A minibinder for ejaculatory bulb-specific protein 3

Target sequence, ejaculatory bulb-specific protein 3 from Obtectomera, possibly a single domain: MNVDDVISNRRLLIAYVKCVLEKGRCTPEGKELKSHITEALQSGCDKCTDRQRRSIRKVIKHLIHNENNYWNQLVNMYDPNKIYSKMYERELGTI

Starting minibinder, 64 residues: SPSAHLLFQLIFIVAAMIGAGNPEMQREAERIYERAEAVPEDDEEEYRKFVRELLRLMRRARSQ

The site was largely helical. The binder's first helix laid Leu6, Leu7, Leu10, Ile13, Val14, Met17 and Ile18 along a mostly nonpolar target surface that included Val6, Leu12, Tyr16, Leu33, Ala40 and Ile56. Polar contacts flanked this core: the second helix met target Arg51 and Gln52, and the third met target Glu32, His36 and Glu39.

All structures and binding outcomes here were computed, and none was measured in an assay. Each design was made from and compared with the baseline, the best design up to that point.

1. V14T/E37L was predicted to diminish binding greatly. Binder Val14 had rested against target Leu33 and His36, while Glu37 in the second helix had formed a salt bridge with target Arg51. The swaps put a hydroxyl into the core and removed a charge partner. The design could not be placed reliably, and either change may have been responsible.

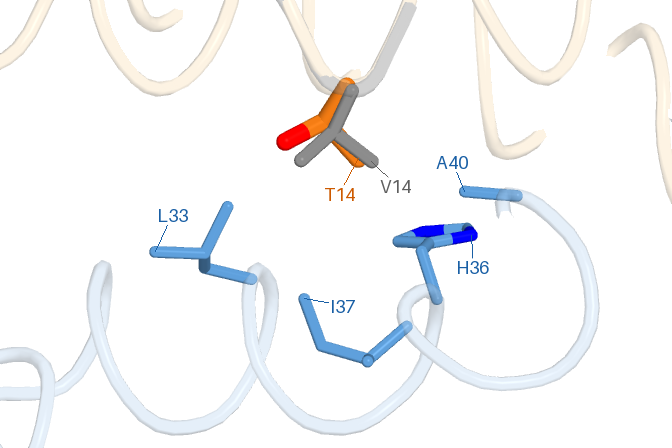
V14T, with the old side chain in gray, the new one in orange and target Leu33, His36, Ile37 and Ala40 in blue. Each close-up shows one of several predicted models, with close polar atoms joined by dashes; the text counts only contacts that most of the models share.

2. The S3V/E30S design was expected to be a much weaker binder. Binder Ser3 had only grazed target Leu12, whereas Glu30 in the second helix had paired with target Arg51 and hydrogen-bonded to Gln52. No dependable complex emerged, but a short, neutral serine could not have kept that salt bridge.

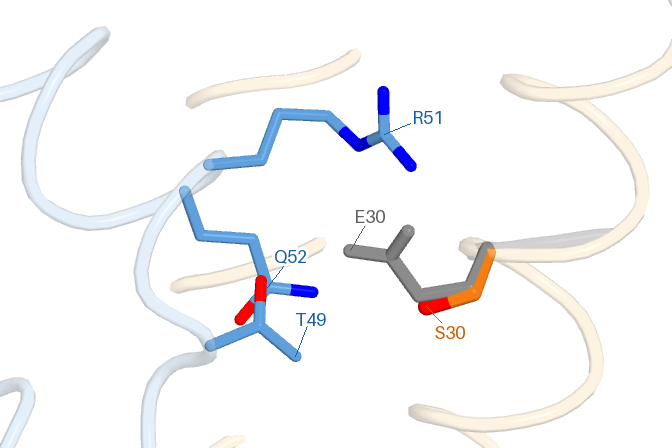
E30S beside target Thr49, Arg51 and Gln52.

3. With I13N/Q26L, binding was predicted to diminish sharply. Binder Ile13 had touched target Ile56 and Val59, and binder Gln26 had hydrogen-bonded to target Gln52 and the Lys47 backbone. The new contacts were uncertain; plausibly, asparagine was too polar for the core, and leucine could not replace the amide's bonds.

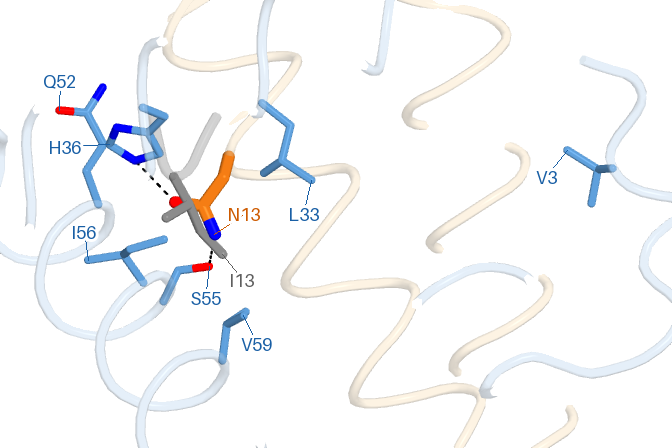
I13N among target residues including Val3, Ile56 and Val59.

4. L55I/R59M was expected to give a far weaker binder. Both original residues reached from the third helix to target Glu32, the arginine forming a salt bridge. Methionine removed that charge and isoleucine moved a branch closer to the backbone, though without a trustworthy placement neither effect could be traced.

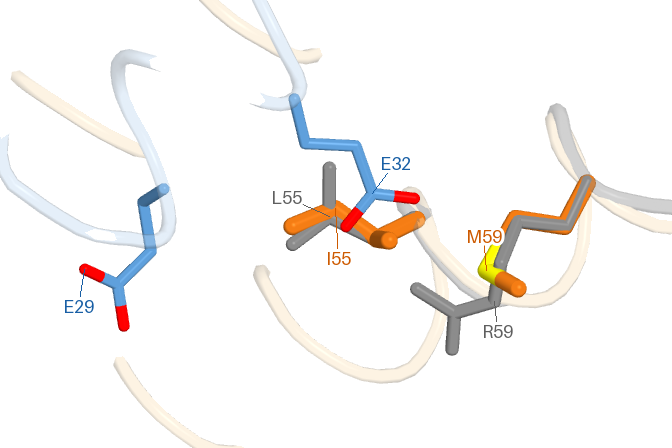
L55I/R59M opposite target Glu29 and Glu32.

5. A steep loss of binding was predicted for F12M/L55E. Binder Phe12 had leaned on target Gln52, and binder Leu55 on target Glu32. The complex was poorly defined, but a new carboxylate facing the target's Glu29 and Glu32 may have been repelled.

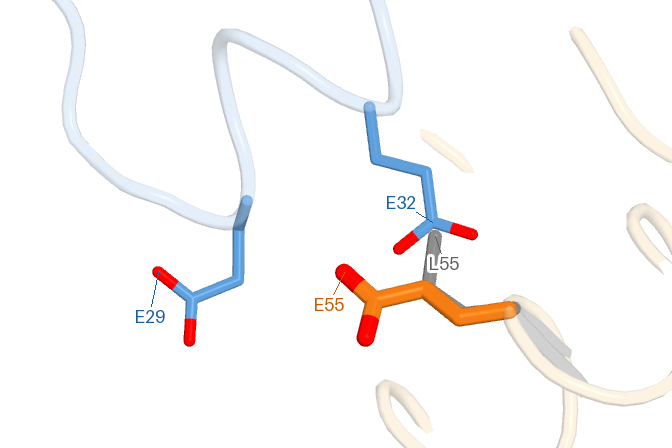
L55E near target Glu29 and Glu32.

6. L7K/A16W, both in the first helix, was predicted to diminish binding severely. Binder Leu7 had lain against target Tyr16 and Glu29, and binder Ala16 against target Gln52. No clear arrangement resulted. Lysine may have been costly to bury, or tryptophan too large for the space.

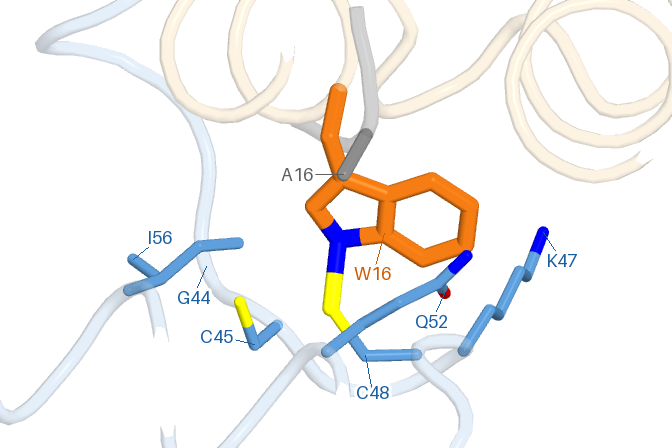
A16W with target residues including Cys45, Cys48, Gln52 and Ile56.

7. L6F was predicted to boost binding, and the design became the baseline. In the first helix, Phe6 kept leucine's contacts with target Val6, Asn9, Leu12 and Tyr16 and added Asp5 and Leu13, suggesting that the broad ring filled this patch better. Elsewhere, binder Leu10 reached target Leu33, while binder Gln9, Phe12 and Ile13 lost touch with target Val6, Gln52 and Ile56, respectively.

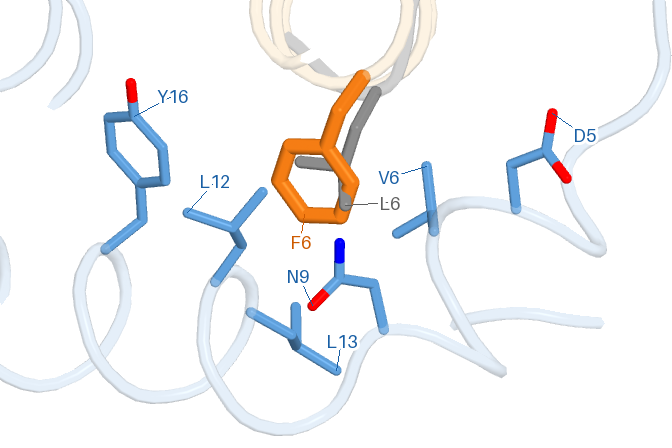
L6F amid target Asp5, Val6, Asn9, Leu12, Leu13 and Tyr16.

8. The V14I/E30R design was expected to be a much weaker binder. Binder Val14 had touched target Leu33, and binder Glu30 had engaged target Arg51 and Gln52. The new geometry was unreliable, but reversing the charge probably set arginine against arginine, and isoleucine may have crowded the core.

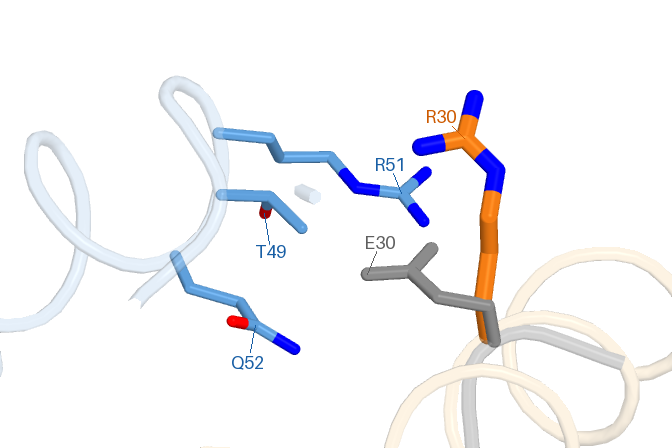
E30R beside target Thr49, Arg51 and Gln52.

9. F6V/L7S was predicted to diminish binding greatly. These neighbors in the first helix had both contacted target Tyr16, with the phenylalanine also covering target Leu12 and Leu13. Shrinking both probably left much of that hydrophobic patch uncovered, although the design found no convincing position on the target.

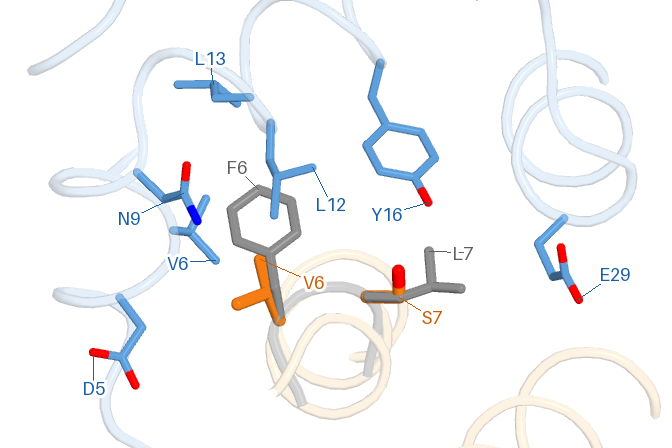
F6V/L7S with target residues including Leu12, Leu13, Tyr16 and Glu29.

10. Q9K/A16E was expected to give a stronger binder, and both swaps were carried forward. Binder Gln9 had touched target Asn2; lysine hydrogen-bonded to that residue's backbone, lay along target Met1 and Val6, and formed a salt bridge with target Asp5. Farther along the first helix, Glu16 kept alanine's contact with target Gln52 and added a hydrogen bond to it. Both new side chains found polar partners, so neither could be credited alone.

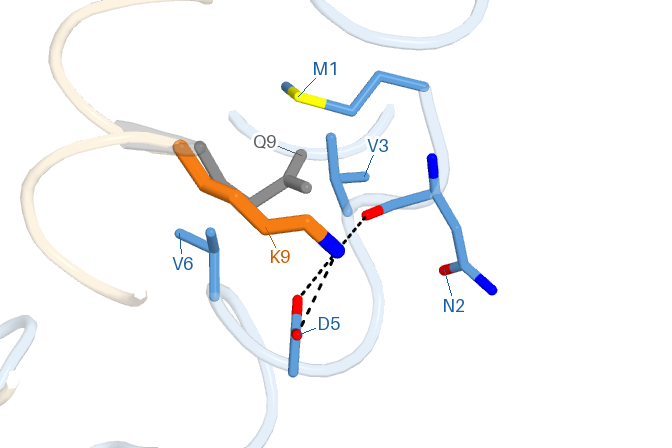
Q9K alongside target Met1, Asn2, Val3, Asp5 and Val6.

11. For E16K/I18E, much weaker binding was predicted. Binder Glu16 had bonded to target Gln52, and binder Ile18 had nestled against target His36, Glu39 and Ala40. The new contacts were unresolved, but each swap risked repulsion, lysine near target Arg51 and glutamate near target Glu39.

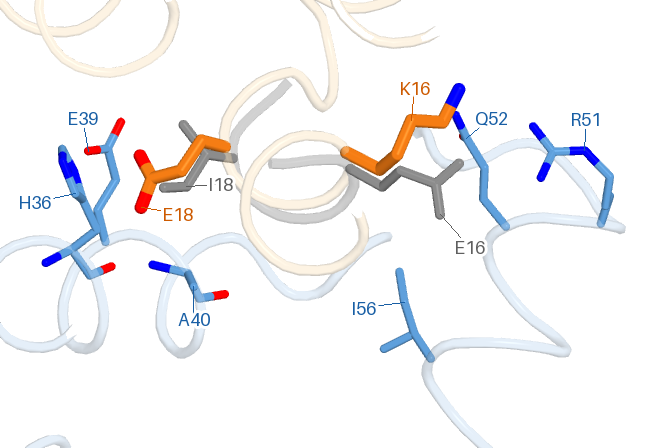
E16K/I18E with target residues including His36, Glu39, Arg51 and Gln52.

12. V14P was predicted to diminish binding sharply. Valine had contacted target Leu33, whereas proline held no lasting contact. The binder shifted, its Lys9 no longer resting on target Asp5 and Val6, nor its Ile13 on target Met1. Proline lacks a backbone amide hydrogen and probably distorted the first helix.

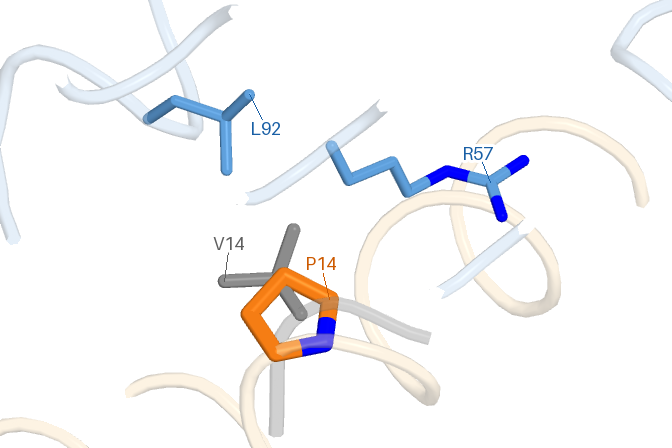
V14P with target Arg57 and Leu92.

13. R48D/M58I, in the third helix, was expected to yield a far weaker binder. Binder Arg48 had just brushed target Glu29, and binder Met58 had lain against target His36. Aspartate may have been unwelcome by this acidic flank, or isoleucine too stiff to replace methionine; the complex was too uncertain to tell.

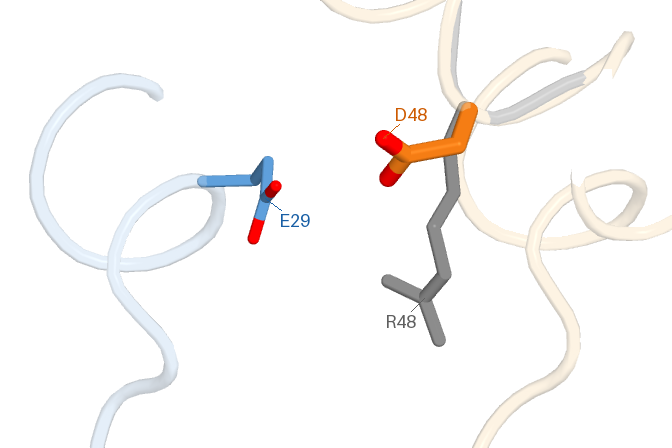
R48D near target Glu29.

14. Y33R, in the second helix, was predicted to diminish binding greatly. Arginine touched target Met1 as tyrosine had, while binder Lys9 lost its hydrogen bond to the backbone of target Asn2. That modest difference did not explain so large an effect.

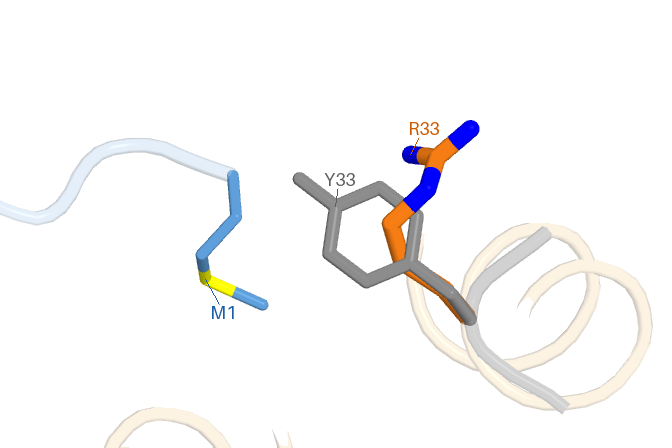
Y33R next to target Met1.

15. The E16A/M17Q design was expected to be a much weaker binder. Binder position 16 gave up its hydrogen bond to target Gln52 and touched Ile56 instead. Binder Met17 had contacted target Ala40 and Ile56; glutamine kept the former and hydrogen-bonded to target Glu39 and Ser43. The binder sat differently, and the new polar bonds apparently did not repay what was lost.

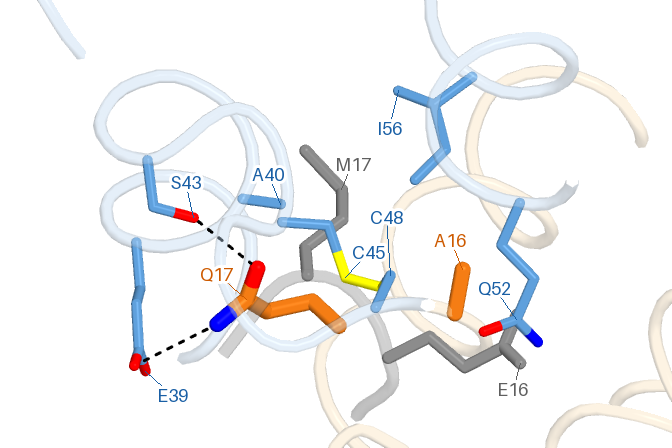
E16A/M17Q with target residues including Glu39, Ala40, Ser43, Gln52 and Ile56.

16. Binding was predicted to fall steeply with I13L/E16V. Binder position 13 moved from target Met1 and Val3 to Ile56. Binder Val16 touched target Gln52, Ser55 and Ile56, now bonding to Gln52 through its own backbone. The binder had adopted another orientation, so these contacts probably reflected a less favorable overall fit.

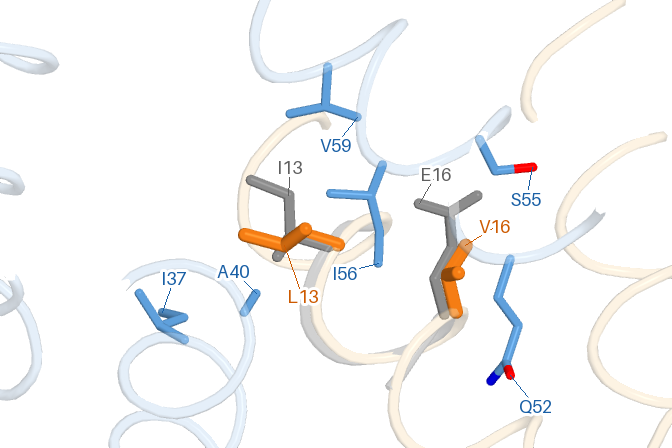
I13L/E16V with target residues including Gln52, Ser55, Ile56 and Val59.

17. E30W was expected to make a far weaker binder. In this baseline, binder Glu30 only skimmed target Arg51, and the design had no reliable placement, so direct contacts explained little. Every design that replaced Glu30 fared badly, suggesting that its negative charge suited this flank even without a close salt bridge.

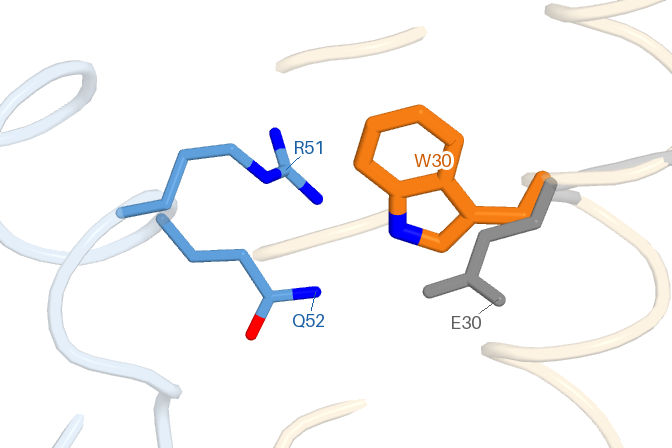
E30W beside target Arg51 and Gln52.

18. F12L/Y33R was predicted to boost binding, and both swaps were kept. Binder Leu12 retained phenylalanine's contact with target Met1, while Arg33 left that residue for a place near the like-charged target Arg51. Binder Glu30 regained its salt bridge to Arg51, although binder Glu16 lost its hydrogen bond to target Gln52 and binder Glu41 approached the acidic target Asp5. Since Y33R alone had fared badly on the same baseline, F12L made the difference in its presence, perhaps by letting the side chains rearrange. F12L was never tried alone.

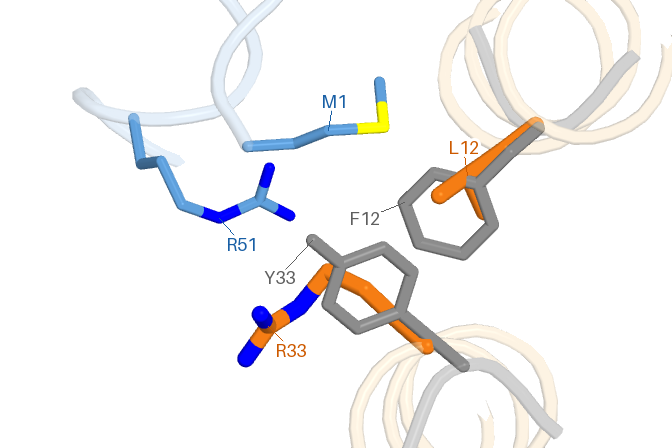
F12L/Y33R with target Met1 and Arg51.

Design 18 was the best overall. Carrying L6F/Q9K/F12L/A16E/Y33R, it was expected to be a far stronger binder than the starting design, and its interface was modelled with confidence.

Final sequence: SPSAHFLFKLILIVAEMIGAGNPEMQREAERIRERAEAVPEDDEEEYRKFVRELLRLMRRARSQ

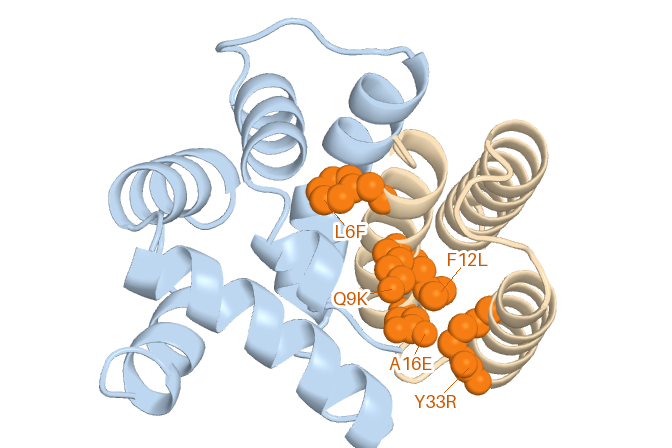
The whole final complex, with the target in pale blue, the binder in pale orange and the side chains that differ from the start as orange spheres.

The predictions favored a hydrophobic face on the binder's first helix, with phenylalanine at position 6 against target Leu12, Leu13 and Tyr16. Binder Leu7, Leu10, Ile13, Val14, Met17 and Ile18 completed that face, though most were changed only in pairs and Leu10 not at all. Binder Leu12, against target Met1, was favored in company with Arg33.

Around this core, the predictions favored complementary charges: binder Lys9 for target Asp5, binder Glu16 and Glu30 for target Arg51, and binder Arg59 and the unvaried Arg62 for target Glu32 and Glu39, respectively. Single swaps argued against proline at binder position 14, tryptophan at 30, and arginine at 33 while Phe12 remained. Paired swaps suggested, less directly, avoiding polar or smaller side chains in the core, acids facing the target's acidic flank, and positive charge at binder positions 16 and 30.